# A nanobody at the surface of a DUF433 protein

The starting design was a nanobody resting against helices and loops of a bacterial DUF433 domain-containing protein. Every structure and binding effect described here was computed, not measured.

Target: MKTSVKSVRINDATARDIEQLRRGRRATFSSLASELIAEAAKMRRCPGVVFADGPSGRRARIEGTGIEVWEVIASYLALGKDEKRLKKAYAWLSDRQLLAALGYYRAYPKEMEDLVDANRDMDENIVRERLPFVRRSPR

Starting nanobody: QVQLVESGGGLVQAGGSLRLSCAASGFTSRILLMAWYRQAPGKEREWVAAILIATGTTKYADSVKGRFTISRDNAKNTVYLQMNSLKPEDTAVYYCYVLGSGEYWGQGTQVTVSA

The two are predicted to dock like this:
């Protein structure tokens, strides 16, 4: 990923808030500020998506559900991008919640596809180690 | 061949408990979602609970929150539904649903809760 230096003036209260968050996370001021800016931009671009820490890291989630967006996208892809089948499989999600996940995928396809691929590859390796008779797709 | 084997259904008095199991086998790719649905006589099949396999996130229908718990054993590709404080209105055939490379349904297991 390309990076560039951009300068921004931050008021003292905001800088103190970032510093407090930094102490709890062992992050540099610059790295945390960059993360906060990227997430805020993503949330502004993609209504209904929020970011939260989890056991596997900080990831996009459907607001109010705790469900990570990439899991819904993995299901969407497995269903052949059929939104009606997705709605049926995720009967507890509203149309707005499903559209939020799909909207995030349209805006950030590589982020989502990387997470889907990483989790597919890990599951295939685990299955192969435990069930060696299971044949593996070459993709 | 993909197989879903449900077990644990039966007859129980109101206030009692049952534990349903759904063992999934024959999958060649990862399982994404496992869920329980139920269908009472003369009613449409309704969603009860779900677990998202990668994160372990669980969700419940309002009618069962606080009484039912979905859980899994990844080593066995098995999902459980612990049903406590059972009511006569919980009487139904309970179906296991799995989403992986495709959609799969179990044959159903009968749960009957007597007054």

Numbering runs sequentially along each chain, without an antibody scheme. In the binder's CDR2, Leu52 lay against target Ile67, Glu71 and Tyr90, and Thr55 hydrogen-bonded to that glutamate. In CDR3, Leu99 met target Ser75 and Leu79, while Glu103 formed a salt bridge with target Arg85. CDR1's Arg30 paired with target Asp123. Each step modified the baseline, the best design up to that point.

## The CDR2 and CDR3 contacts

Step 1, L52Y/Y97H/L99F, came out far behind in the prediction. No reliable pose emerged. Both leucines had been packed against the target, and Tyr97 against target Ala89. Larger rings may have crowded the leucine sites, though no substitution was tested separately.

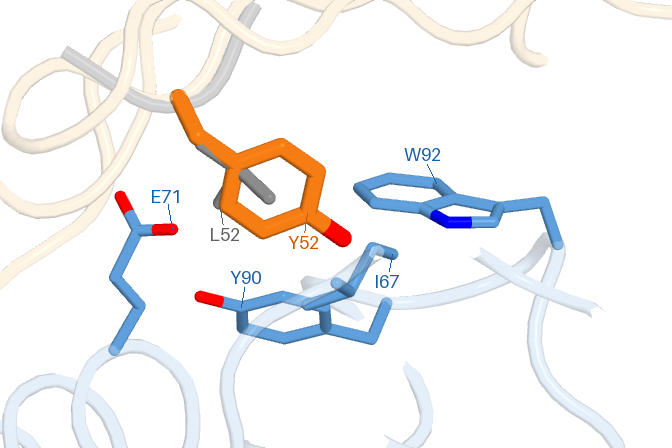
L52Y overlaid on the earlier pose, with the old side chain gray, the new one orange, and target Ile67, Glu71, Tyr90 and Trp92 blue. Throughout, dashed lines are the polar contacts of just the one model drawn; only those that persist from model to model count as bonds in the text.

Step 2, E103R, was far less likely to bind, by the model. The nanobody could not be placed with confidence. Reversing the charge presumably turned attraction to target Arg85 into repulsion.

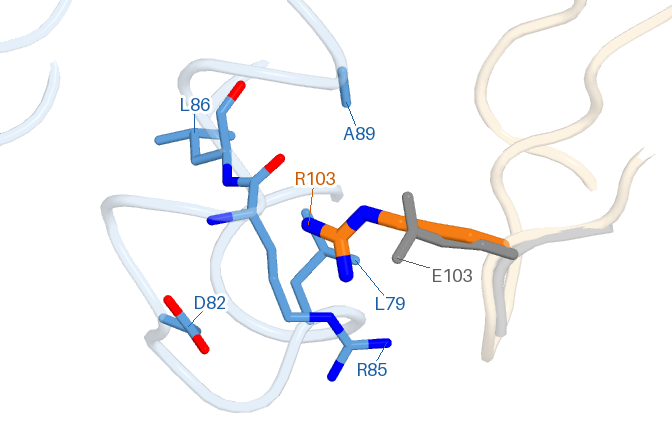
E103R overlaid on the earlier pose near target Leu79 and Arg85.

## CDR1 and the neighboring loops

Step 3, T28V, came out ahead in the prediction and became the baseline. Neither side chain touched the target consistently. The pose shifted, taking binder Arg30 off target Asn119 and near the like-charged Arg120, which does not explain the gain.

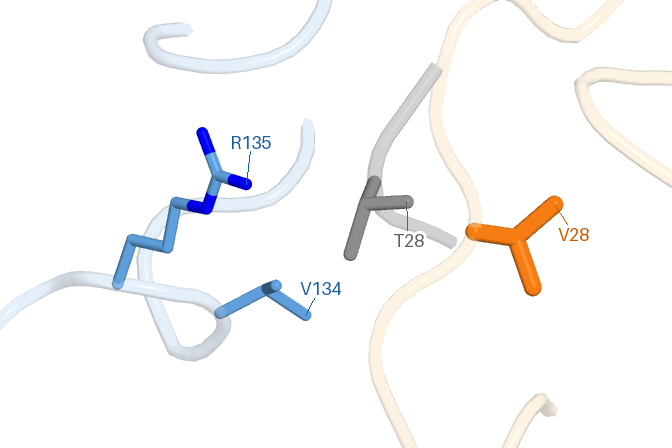
T28V with target Val134 and Arg135.

Step 4, S29H/T57N/G100S, fell behind in the prediction. His29 gained a hydrogen bond to target Asp121, Asn57 bonded to the backbone of target Gly66, and Ser100 only grazed target Ala78. However, the pose moved and binder Leu52 lost its packing against target Glu71, which may have outweighed the new bonds.

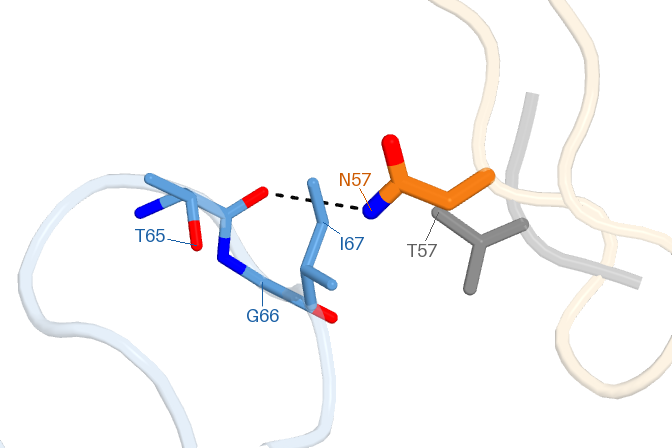
T57N beside target Thr65, Gly66 and Ile67.

With step 5, G26I/L52H/T55K, predicted binding became far less likely. There was no dependable pose. Gly26 had made no lasting contact, so disruption of Leu52 and Thr55 around target Glu71 seems the likelier cause.

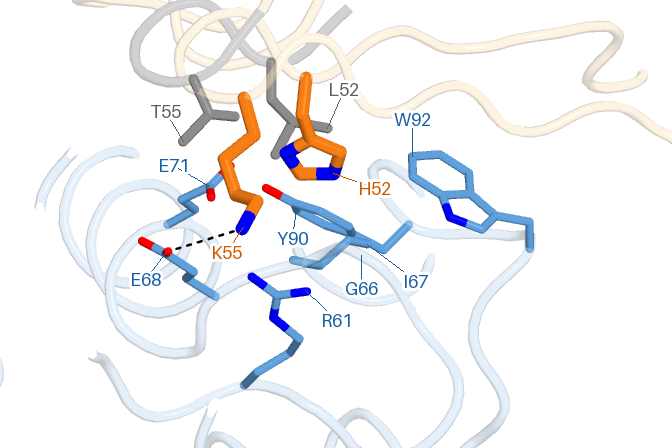
L52H/T55K near target Ile67, Glu68, Glu71 and Tyr90.

Step 6, F27A, left the prediction about level and was not kept. Phe27's faint contact with target Val127 vanished, as did binder Leu33's packing on target Ala89 and binder Tyr37's bond to the backbone of target Lys88. These contacts apparently mattered little.

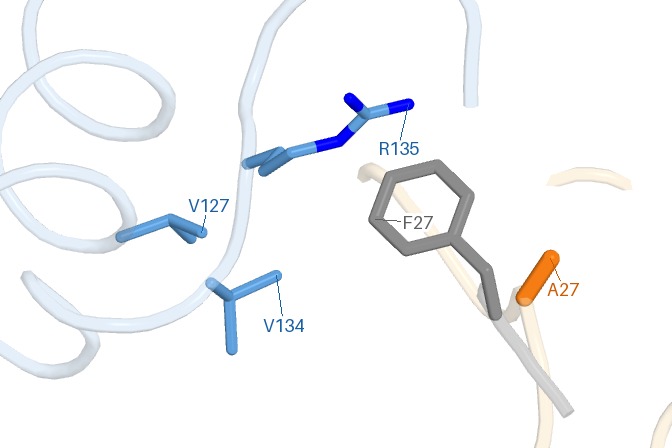
F27A with target Val127, Val134 and Arg135.

Step 7, R30Q/A54G/T57V, was more likely to bind, by the model, and was carried forward. Gln30 kept the packing against target Arg120 without the like charge and added a backbone hydrogen bond with target Asp123. Gly54 gave up target Trp70 but retained its backbone bond to target Glu71, while Val57 brushed the target's Thr65–Ile67 loop. Relief of repulsion is a plausible reason, but the credit belongs to the set.

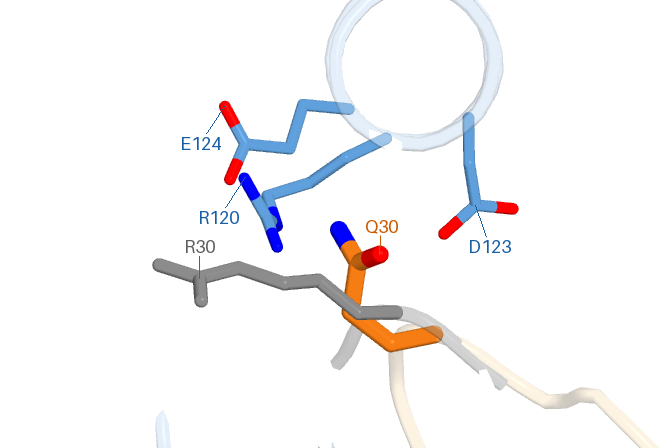
R30Q beside target Arg120, Asp123 and Glu124.

## Across the nonpolar contacts

Step 8, F27W/L52D/G100D, landed far behind in the prediction. It yielded no trustworthy pose. Aspartate at 52 would put a negative charge beside target Glu71 and against the nonpolar target Ile67, a likely penalty. Replacing Phe27, then lying on target Val127 and Val134, or Gly100 may also have contributed.

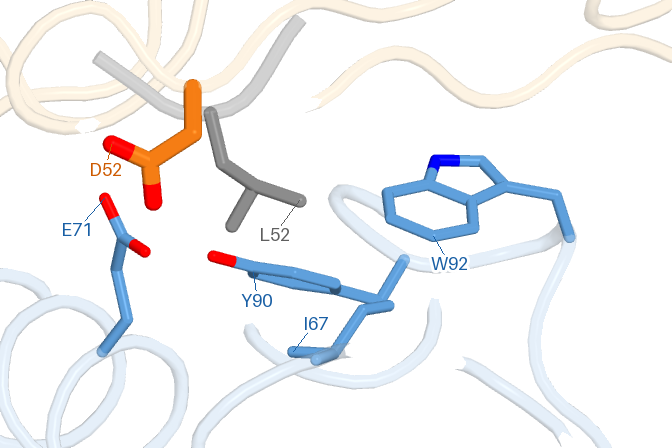
L52D overlaid on the earlier pose among target Ile67, Glu71, Tyr90 and Trp92.

Step 9, S29N/Y97F/G100S, moved ahead in the prediction and became the baseline. Phe97 packed on target Ala89, which Tyr97 had by then only skimmed. Asn29 had no stable contact, and Ser100 stayed marginal. Binder Gln30 exchanged its bond to target Asp123 for packing, and binder Phe27 left target Val127. Losing the hydroxyl may have let the ring at 97 settle against alanine's methyl group, although that effect was not isolated.

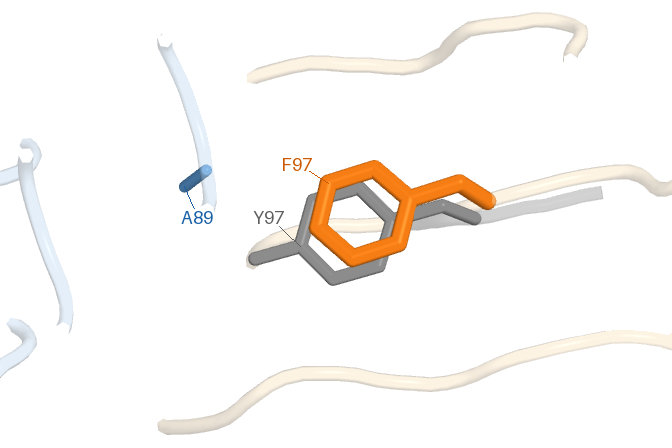
Y97F beside target Ala89.

Step 10, L33M, made little predicted difference, so leucine stayed. Both side chains lay against target Tyr90, suggesting that either nonpolar shape served. Binder Leu52's contact with target Ile67 and binder Ile53's backbone bond to target Glu71 disappeared at no evident cost.

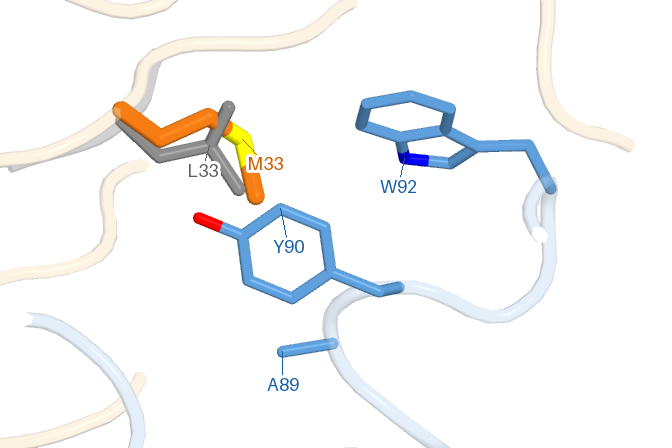
L33M near target Ala89, Tyr90 and Trp92.

Step 11, L52I/V57I/E103Q, made binding far less likely in the model. Ile52 touched target Trp92 instead of Tyr90, and neighboring Ile53 lost its backbone bond. Gln103 bonded to the backbone of target Arg85, giving up the salt bridge and the contact with target Leu79. These losses probably outweighed Ile57's closer packing on target Gly66 and Ile67.

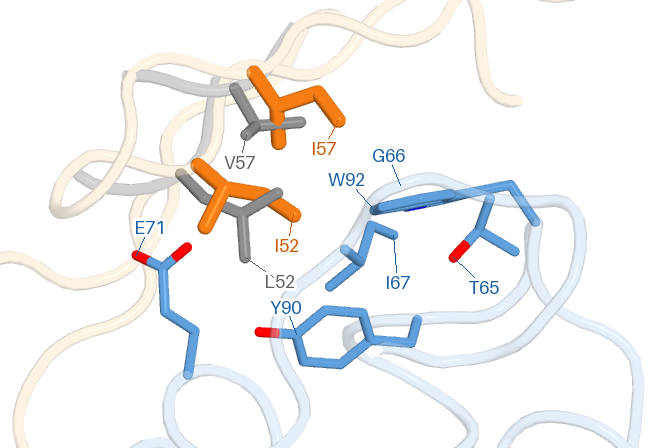
L52I/V57I with target Gly66, Ile67, Glu71, Tyr90 and Trp92.

## Along the target helix from Trp70 to Leu79

In step 12, F27L/L32I/L52R trailed far behind in the prediction. No convincing pose remained. Phe27 had been free of steady contacts, and Leu32 had rested on target Ala74. Arginine might seem a match for target Glu71, but its length and charge probably suited Leu52's largely nonpolar site poorly.

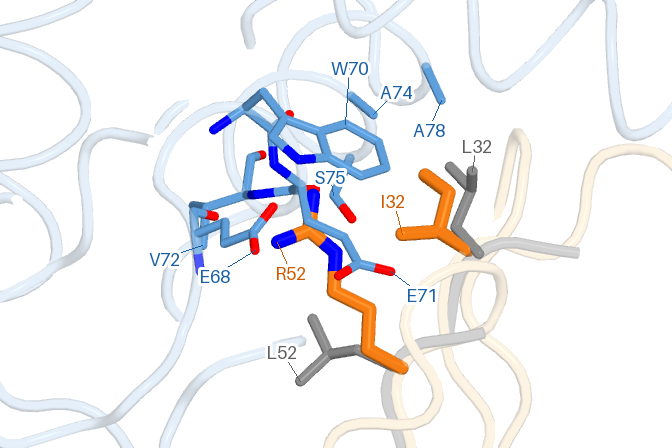
L32I/L52R overlaid on the earlier pose near target Glu71, Ala74 and Ser75.

Step 13, Q30L/L32F/T55V, was far less likely to bind, by the model. Leu30 added contact with target Arg120, and Phe32 with target Ser75 and Ala78. Yet the pose shifted, separating binder Leu52 from target Tyr90 and binder Leu99 from target Ser75. Valine resembles threonine in shape but lacks its hydroxyl, so Val55 lost the side-chain bond to target Glu71, a plausible part of the cost.

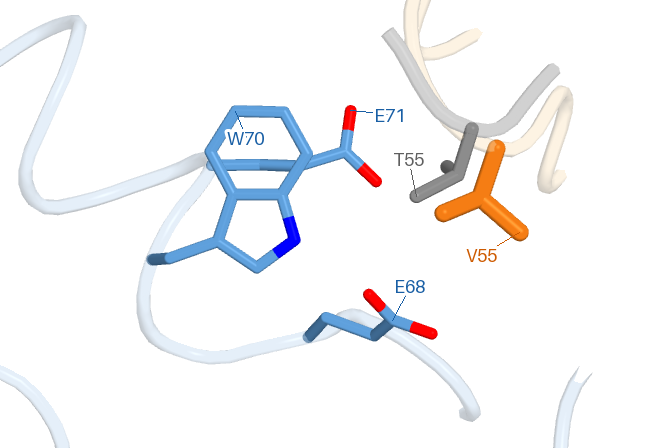
T55V beside target Glu68, Trp70 and Glu71.

Step 14, V28I/L32F/S100N, roughly tied the baseline in the prediction and was set aside. Phe32 added target Ala78, Ile28 remained out of contact, and Asn100 only brushed the helix. Binder Ser101 gained a backbone bond with target Arg85, while Leu52 and Leu99 lost the same contacts as in step 13. Tolerance of Phe32 here points toward T55V or Q30L as that step's problem.

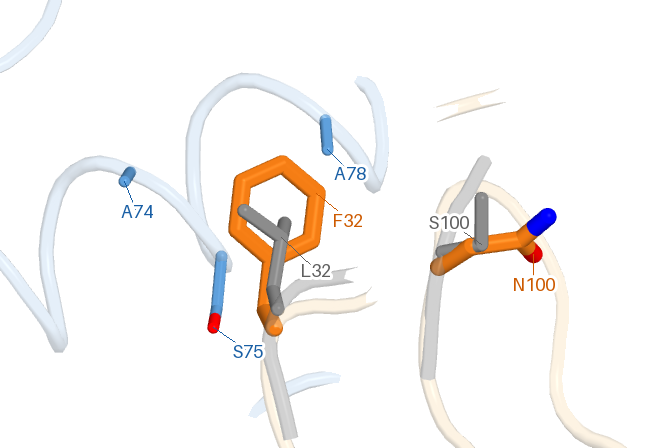
L32F/S100N along target Ala74, Ser75 and Ala78.

Step 15, L99Y, put the design far behind in the prediction. The model found no secure placement. Leucine had fitted against target Ser75 and Leu79, where an aromatic ring was probably too bulky, a reading consistent with Phe99 in step 1.

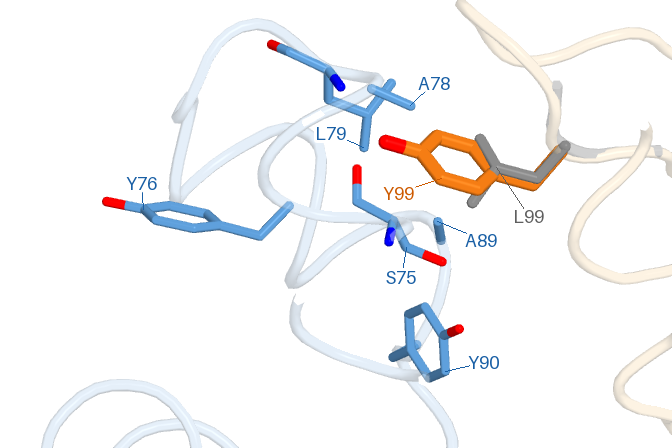
L99Y overlaid on the earlier pose near target Ser75, Leu79 and Tyr90.

Step 16, F27N/L52I/T55A, lowered the predicted likelihood of binding. Asn27 made no lasting contact, and Ile52 again traded target Tyr90 for Trp92. Ala55 lost threonine's packing and its side-chain bond to target Glu71, and the backbone bonds from binder Ile53 and Gly54 went too. A looser hold on that glutamate may explain the result.

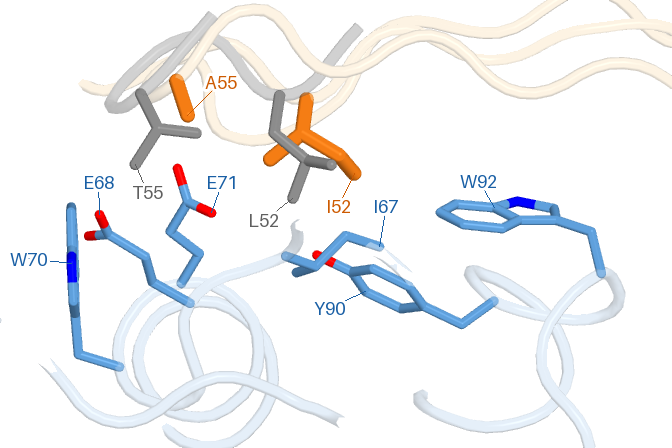
L52I/T55A among target Glu68, Glu71, Tyr90 and Trp92.

Step 17, G54S/V57Y/E103Y, came out behind in the prediction. Ser54 reached target Trp70 and Asn119, Tyr57 covered the target's Thr65–Ile67 loop, and Tyr103 lay against target Leu79, Arg85 and Lys88. The extra contact apparently did not repay the loss of the salt bridge, Ile53's backbone bond and binder Lys59's bond to the backbone of target Thr65.

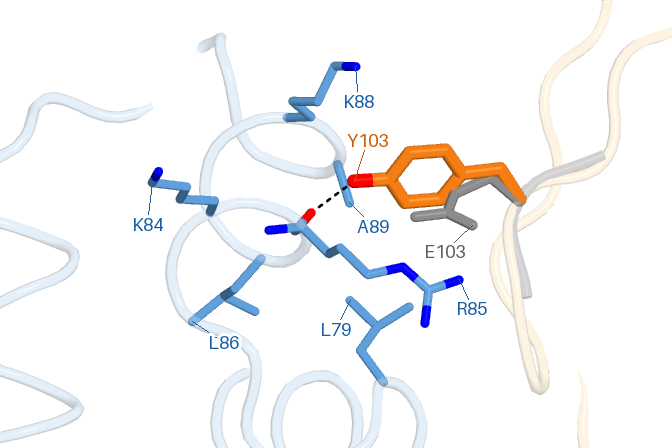
E103Y beside target Leu79, Arg85 and Lys88.

## The whole interface

The best design was the baseline from step 9, carrying T28V/S29N/R30Q/A54G/T57V/Y97F/G100S. It finished far ahead of the start in the prediction, with a confidently modelled interface.

Final nanobody: QVQLVESGGGLVQAGGSLRLSCAASGFVNQILLMAWYRQAPGKEREWVAAILIGTGVTKYADSVKGRFTISRDNAKNTVYLQMNSLKPEDTAVYYCFVLSSGEYWGQGTQVTVSA

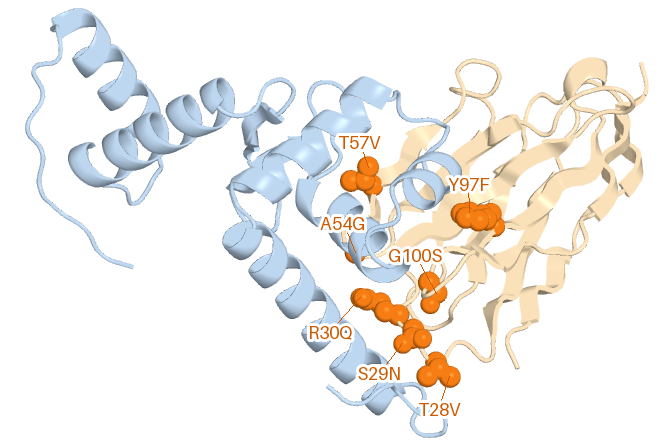
The final complex, with the target pale blue, the binder pale orange and the substituted side chains as orange spheres.

The predictions favored a binder that held target Glu71 through the CDR2 backbone and the Thr55 hydroxyl, with Leu52 packed alongside. They also favored leucine at 99 against target Ser75 and Leu79, and an acidic side chain at 103 facing target Arg85. The best design had neutral Gln30 near target Arg120 and nonpolar Phe97 on target Ala89, though each arrived with other substitutions. Valine at 28 helped for no visible reason.

The clearest things to avoid, each tested alone, were tyrosine at 99 and arginine at 103. Every design that replaced Leu52 or Thr55 also fell behind, although always with other changes present. Added contacts elsewhere did not make up for disturbing these positions.